# Fitting a nanobody to an acyl carrier protein

How should a binder cover hydrophobic side chains that sit among negative charges? The first favor burial, while the second are costly to take out of water without a polar partner. That was the problem facing a nanobody at this largely helical site on an acyl carrier protein from Actinomycetota.

Target sequence: MATTTITRENVEARVVETIAELGPDPAAVTPDATFESLDVDSLDLVELTQVVEDEFGVAIPSEDAVKLKTVGDAIEYVVAHGS

Starting nanobody: QVQLVESGGGLVQAGGSLRLSCAASGSVLGILAAGWYRQAPGKQREVVATSLDEDFTIYADSVKGRFTISRDNDKNTVDLQMNNLKPEDTADYYCRALVRDYEPKRSRYWGQGTQVTVSS

The two are predicted to dock like this:
Amino acid sequence: MATTTITRENVEARVVETIAELGPDPAAVTPDATFESLDVDSLDLVELTQVVEDEFGVAIPSEDAVKLKTVGDAIEYVVAHGS
Amino acid sequence: QVQLVESGGGLVQAGGSLRLSCAASGSVLGILAAGWYRQAPGKQREVVATSLDEDFTIYADSVKGRFTISRDNDKNTVDLQMNNLKPEDTADYYCRALVRDYEPKRSRYWGQGTQVTVSS
């Protein structure tokens, strides 16, 4: 059975995994971490938004993505915009 | 496979202009997002300009009003027009792009870099 169920746990796990693949130390990728502190730039964030859309069906327009400051902000965005 | 090739670098006097061009070649179906980065000797690489959409761009504060990023999705190119150049703009400039090569694949690529030297 394939599922794209949106839960905070599922979203957090996938977002953290995706960010760690961009280069940051996985141990540093916590909800409080800022994208600036992780050296994650806007182009990296666009890639994250594409992964999230593919996995959960939640679109994050570039203009919204650049307003996200922390890993937790990204997680909350997906949870809040998923039905 | 995809390659990004930068061109347009060189030596220029302060106050001058250069236009850098980045061409994506190979199995490229389109550029999803792209940016220009630079690294001065002994410093960490920094973001200069990013084109996240044809109409949504972001510039580093140090280059706002002087640099303009543009892209041509038909030619798969990303250009950086650099005006009113200053010695502190001296660096290796790198193109980076998120491209769609073969459906449904996406990949990020870096160019090899082009040197810009601004003399006073």

All structures and shifts in binding described here were computed by a model, not measured. Residues are numbered sequentially along each chain, without an antibody numbering scheme.

At the start, the nanobody's CDR3 loop paired R96 with target D41 and D44, R108 with target D44 and E47, and R106 with target D54. Binder A33, L52 and L98 surrounded target V46, while F56 and I58 in CDR2 rested against target V66. Framework residue Y37 hydrogen-bonded to target D41. Each round made changes to the baseline, meaning the best nanobody so far.

Round 1. F56→V + R106→K ranked about the same as the starting design, which remained the baseline. In CDR2, phenylalanine had covered target S62, E63 and V66, whereas the smaller valine only grazed E63. In CDR3, lysine stayed against target Q50 but lost the salt bridge to D54. Neither loss carried an evident cost.

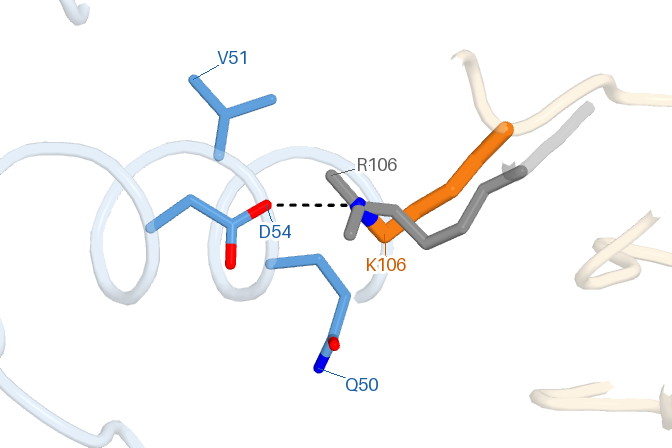
R106→K near target Q50, V51 and D54, with the old side chain in gray, the new one in orange and target residues in blue. In every panel, a dashed line is a polar contact in that particular model; the text counts only contacts that most of the models share.

Round 2. With G35→P + I58→P, predicted binding was weaker, and the pair was dropped. G35 in CDR1 had lightly touched target L43, and I58 had leaned on target V66. The model could not place the variant reliably. Proline restricts the backbone and removes a hydrogen-bond donor, so either change may have distorted the strands supporting the binding face.

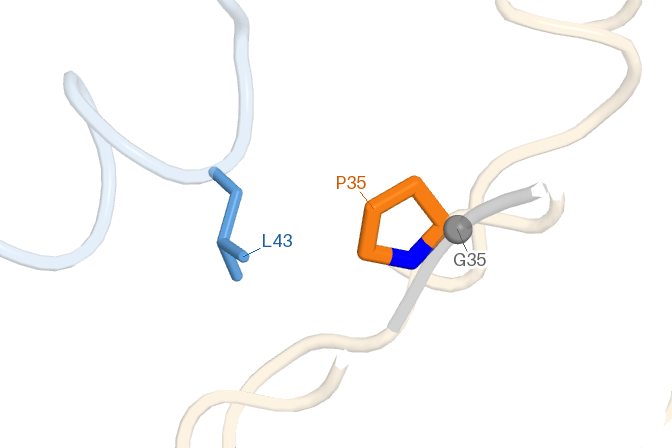
G35→P beside target L43.

Round 3. A34→L + L52→I + F56→L + R108→H left the ranking essentially unchanged, so the baseline stood. Position 34 in CDR1 still only brushed target L43. I52 held target S42 and V46 but let go of S62, and L56 skimmed target S62 and V66. H108 gave up the salt bridges to target D44 and E47. A new contact between binder L32 and target Q50 may have offset some of these losses.

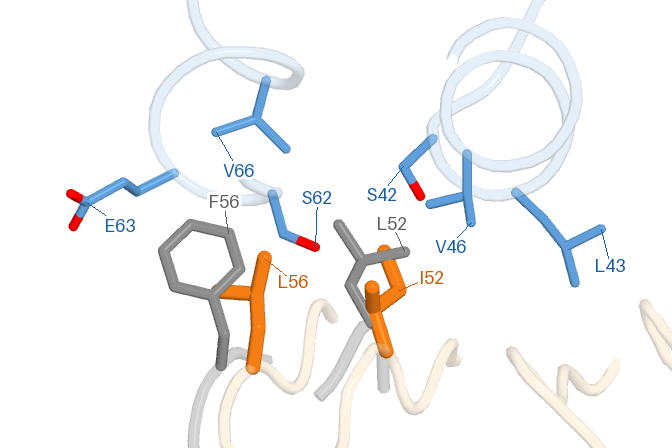
L52→I + F56→L with target S42, V46, S62, E63 and V66.

Round 4. A33→V + T50→I + F56→Y + R96→K was about as likely to bind as the baseline, by the model, and was not kept. V33 reached target L43 as well as V46, and I50 in CDR2 settled against target D41, S42 and L43. Y56 hydrogen-bonded to target E63, while K96, still positive, preserved the bridges to target D41 and D44. Binder L52 slipped off target V46, and the added contacts brought no net benefit.

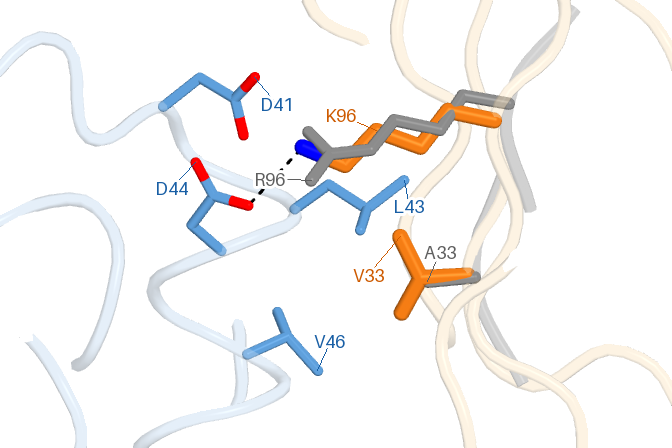
R96→K + A33→V among target D41, L43, D44 and V46.

Round 5. A33→I + A34→H + F56→Y + I58→V ranked far worse and was discarded. No dependable structure emerged to show what became of the old contacts with target V46 and the S62 to V66 stretch. Tyrosine at 56 had just been tolerated, which cast suspicion on the enlarged CDR1 residues or the shortened side chain at 58, without singling out any of them.

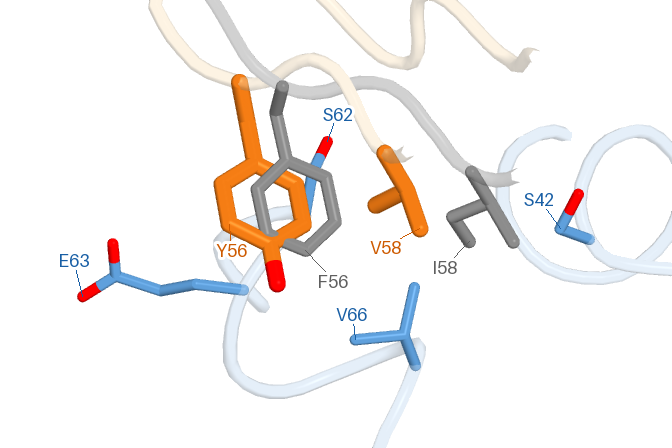
F56→Y + I58→V near target S42, S62, E63 and V66.

Round 6. After A34→V + L52→H + F56→Y + R96→N, predicted binding hardly moved, and the baseline stayed. V34 remained at the fringe of target L43, H52 lay against target V46 and S62, and Y56 kept phenylalanine's contacts. Neutral N96 lost the salt bridges to target D41 and D44. Binder R108, however, switched from target E47 to D41, perhaps covering for the missing charge.

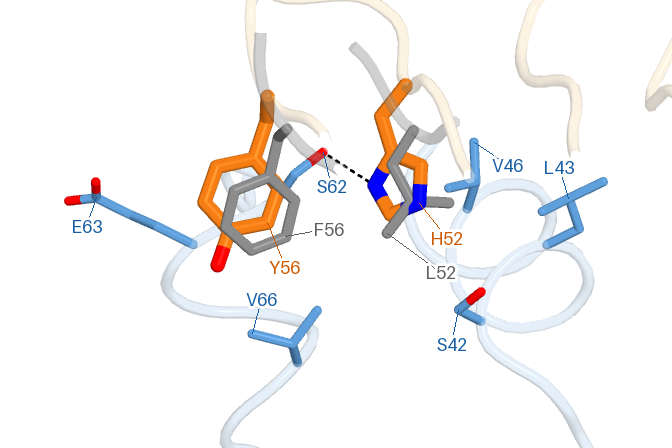
L52→H + F56→Y alongside target S42, V46, S62, E63 and V66.

Round 7. D55→Y + E103→A was predicted to bind better and became the baseline. Neither position 55 in CDR2 nor 103 in CDR3 touched the target consistently, before or after, so direct contacts did not explain the gain. Both changes removed a negative charge, which plausibly eased longer-range repulsion from this acidic protein. Their separate contributions remained unknown.

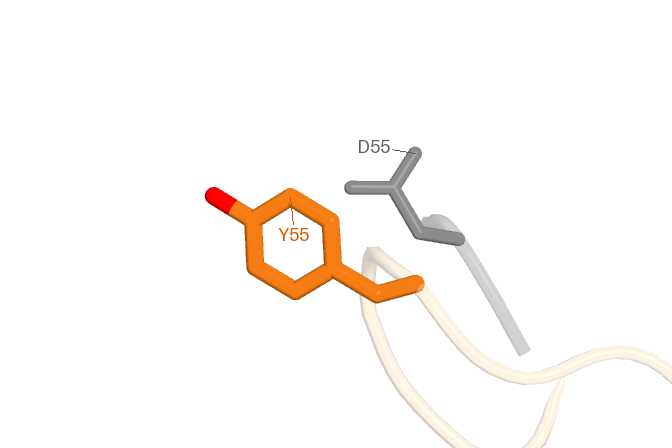
D55→Y, with no target residue near enough to be drawn.

Round 8. A34→K + F56→Q + L98→R + R106→K made the nanobody far less likely to bind, by the model, and was rejected. Its placement on the target was uncertain. L98 in CDR3 had nestled against target V46 and E47, and arginine there may have forced a charge against the valine. Lysine at 34, near target L43, was another suspect. Adding positive charge was evidently no general recipe.

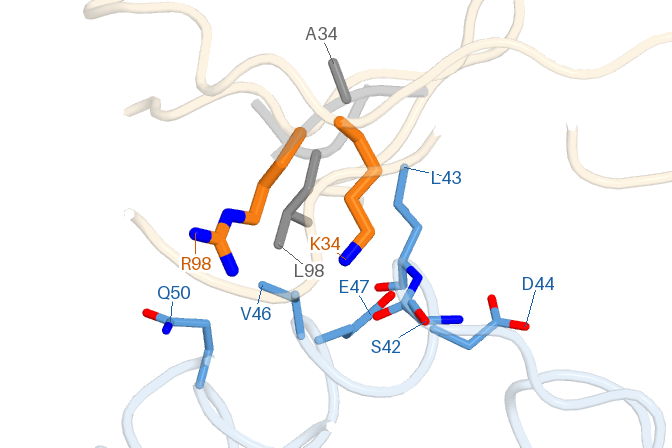
L98→R + A34→K, with the variant laid onto the earlier design's pose, near target L43, D44, V46 and E47.

Round 9. E54→D + F56→L + R106→L + R108→S ranked level with the baseline and was set aside. Binder position 54 in CDR2 stayed clear of the target, and L56 covered target S62 and V66. L106 retained target Q50, but the salt bridges made by the replaced arginines disappeared, as did a hydrogen bond from binder D53 to target S62. In possible compensation, binder R96 picked up target E47 and binder L98 reached target L43.

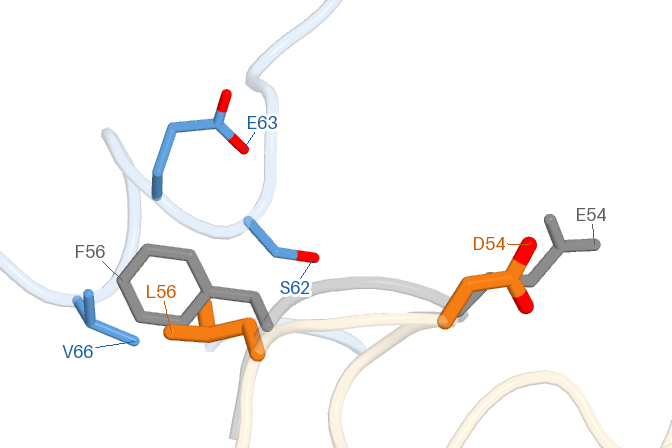
F56→L + E54→D with target S62, E63 and V66.

Round 10. L32→I + A33→I + F56→D + R108→I produced no clear difference in predicted binding, leaving the baseline in place. The nanobody shifted on the target. I32 grazed target S62, position 33 moved from target V46 to L43, and D56 made no lasting contact. I108 traded salt bridges for packing against target L43, V46 and E47, while binder R96 again paired with E47. Hydrophobic contact and a neighboring charge may together have stood in for the arginine.

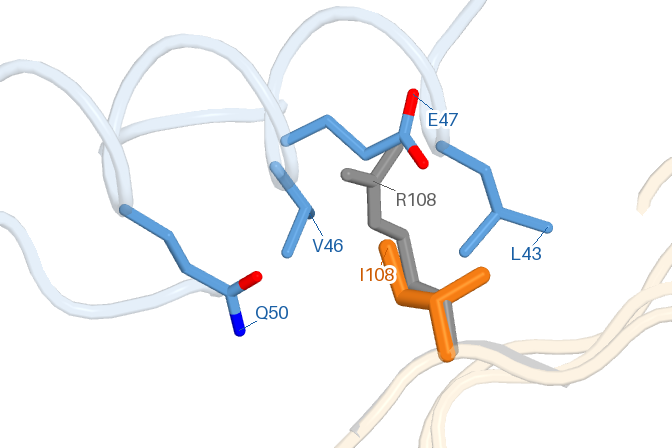
R108→I, with the old binder laid onto the new pose, beside target L43, V46, E47 and Q50.

Round 11. For A33→L + G35→Y + F56→L + L98→Y, predicted binding was much weaker, and nothing was carried forward. A33, G35 and L98 had faced the target's L43 and V46 patch, and all became larger. Crowding was a reasonable inference, especially as L56 had been tolerated before, but the model found no convincing arrangement to confirm it.

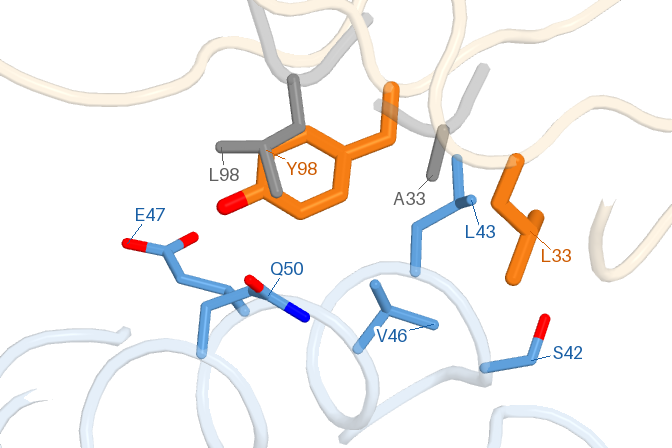
L98→Y + A33→L near target L43, V46, E47 and Q50.

Round 12. A33→Q + T50→I + F56→G + R108→F ranked far worse, so the baseline held. The new contacts could not be established. Glutamine put a longer, polar group where alanine had met target V46, glycine removed the side chain covering target S62 to V66, and phenylalanine could not form salt bridges with target D44 or E47. Any of these might have mattered, while I50, by target L43, had been tolerated in round 4.

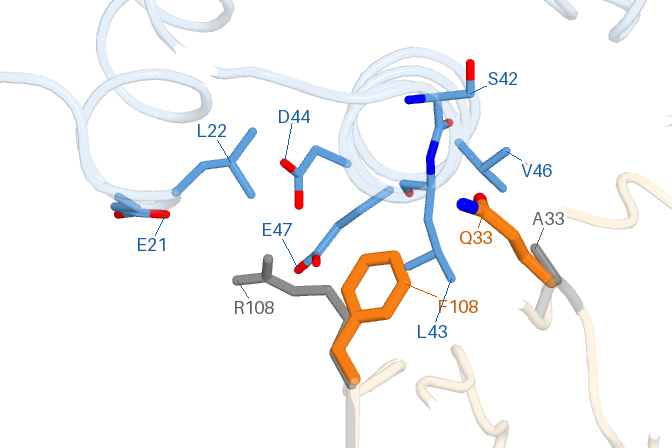
R108→F + A33→Q, with the variant laid onto the earlier design's pose, near target L22, L43, D44, V46 and E47.

Round 13. G30→I + R106→L strengthened predicted binding, and both changes joined the baseline. Position 30 in CDR1 remained out of steady contact. L106 kept the packing against target Q50 and surrendered the salt bridge to target D54, but binder R100 took over that bridge and hydrogen-bonded to Q50. Binder L32 also closed onto Q50. This reorganization may have outweighed contacts lost by binder I58 and R108, although neither change could be credited alone.

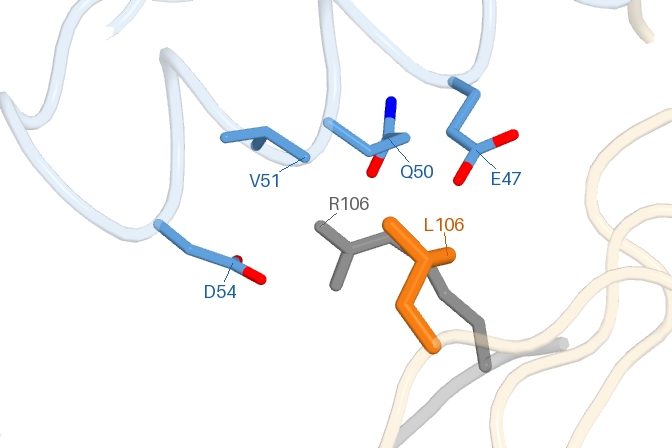
R106→L among target E47, Q50, V51 and D54.

Round 14. V28→I + F56→L + I58→L + L106→I ranked better and was adopted as the baseline. I28 in CDR1 had no persistent contact, L58 only skimmed target S42 and V66, and I106 stayed on target Q50. L56 kept target S62 and V66 while releasing E63. These modest differences did not explain the gain, though a subtly better fit among similar hydrophobic side chains was possible.

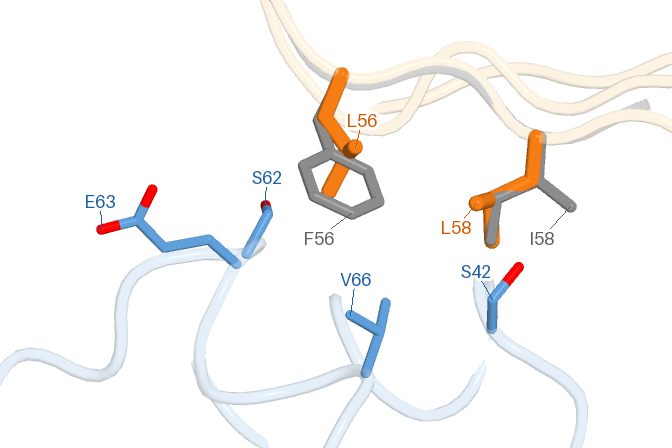
F56→L + I58→L beside target S42, S62, E63 and V66.

Round 15. A34→I + L56→V was predicted to bind about as well as the baseline and did not replace it. Position 34 lost its faint touch on target L43, and V56 exchanged target V66 for E63 while keeping S62. Binder A33 and L98 gained contact with L43, but binder R108 left target L22. The small trades apparently cancelled.

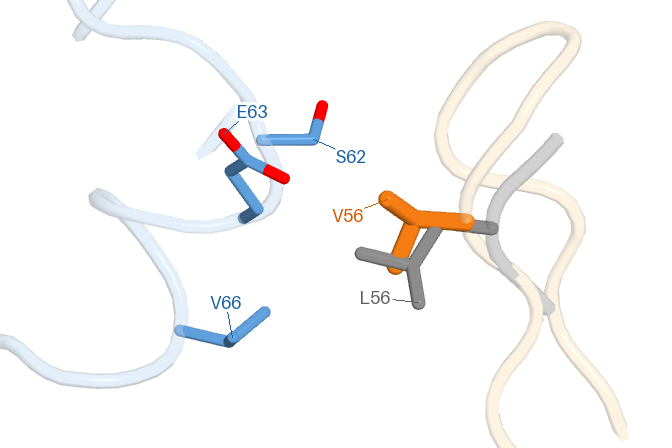
L56→V next to target S62, E63 and V66.

Round 16. With L52→D + R96→L, the design was less likely to bind, by the model, and the baseline was retained. D52 replaced packing on target S42 and V46 with a hydrogen bond to S62. L96 still touched target L43 but could not pair with D41 or D44. New hydrogen bonds from binder T50 and E54 apparently did not repay the lost packing and salt bridges, or the more negative overall charge.

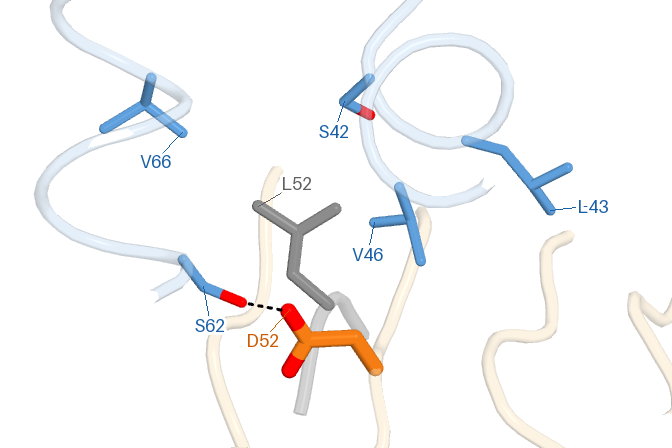
L52→D near target S42, L43, V46, S62 and V66.

Round 17. A33→D + G35→L + L98→V + R108→T ranked far worse and was also dropped. The nanobody sat differently, with D33 hydrogen-bonded to target S62, L35 grazing target V46, V98 against target P61 and T108 hydrogen-bonded to target E53. Charge and altered bulk facing the hydrophobic patch may have made the original arrangement unfavorable, and the substitute contacts seemed a poor exchange.

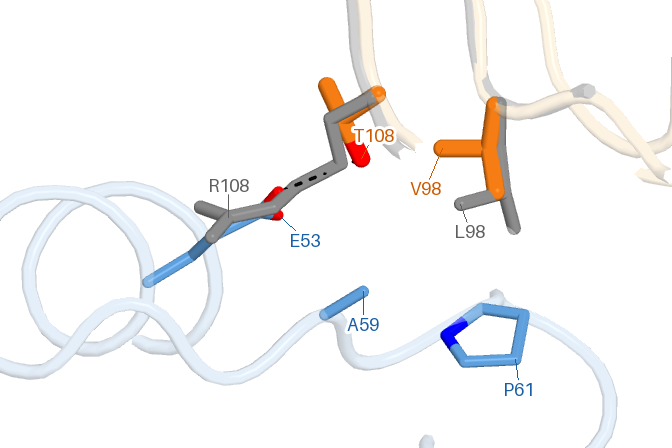
R108→T + L98→V, with the old binder laid onto the new pose, near target E53, A59 and P61.

The best design was the baseline from round 14: QVQLVESGGGLVQAGGSLRLSCAASGSILIILAAGWYRQAPGKQREVVATSLDEYLTLYADSVKGRFTISRDNDKNTVDLQMNNLKPEDTADYYCRALVRDYAPKISRYWGQGTQVTVSS

It carried V28→I + G30→I + D55→Y + F56→L + I58→L + E103→A + R106→I and ranked far better than the start. The model had moderate confidence in its interface.

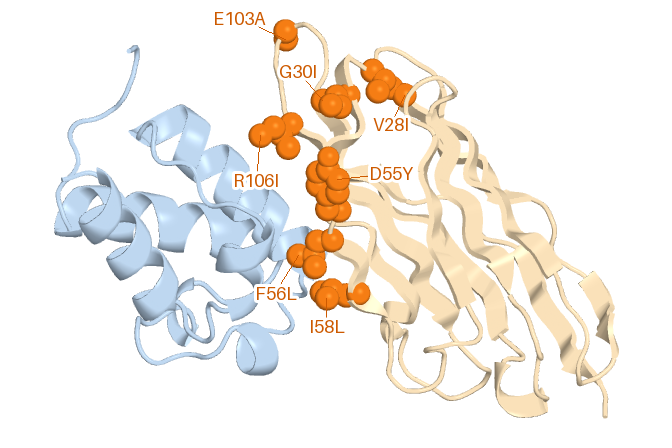
The whole final complex, with the target in pale blue, the binder in pale orange and side chains that differ from the start as orange spheres.

The predictions favored a compact, nonpolar center over target L43 and V46, formed by binder A33, G35, L52 and L98. Every variant that replaced G35 or L98 ranked worse, although always alongside other changes. Position 33 could accommodate valine and, in one setting, isoleucine, while 52 accepted isoleucine or histidine. Aliphatic residues were tolerated at 34.

Around that center, the favored design met the target's acids with polar partners: binder Y37 at target D41, R96 at D41 and D44, R108 at E47, and R100 at D54. Individual salt bridges were often dispensable, and another arginine sometimes stepped in. Aliphatic L32 and I106 suited target Q50, binder D53 hydrogen-bonded to target S62, and leucine sufficed at the permissive position 56.

For this target, the predictions supported trimming acidic residues outside the interface and refining its edges. They argued against proline in the supporting strands, polar or charged residues at 33 and 34, extra bulk at 35 and 98, and combining an acid at 52 with loss of the positive charge at 96.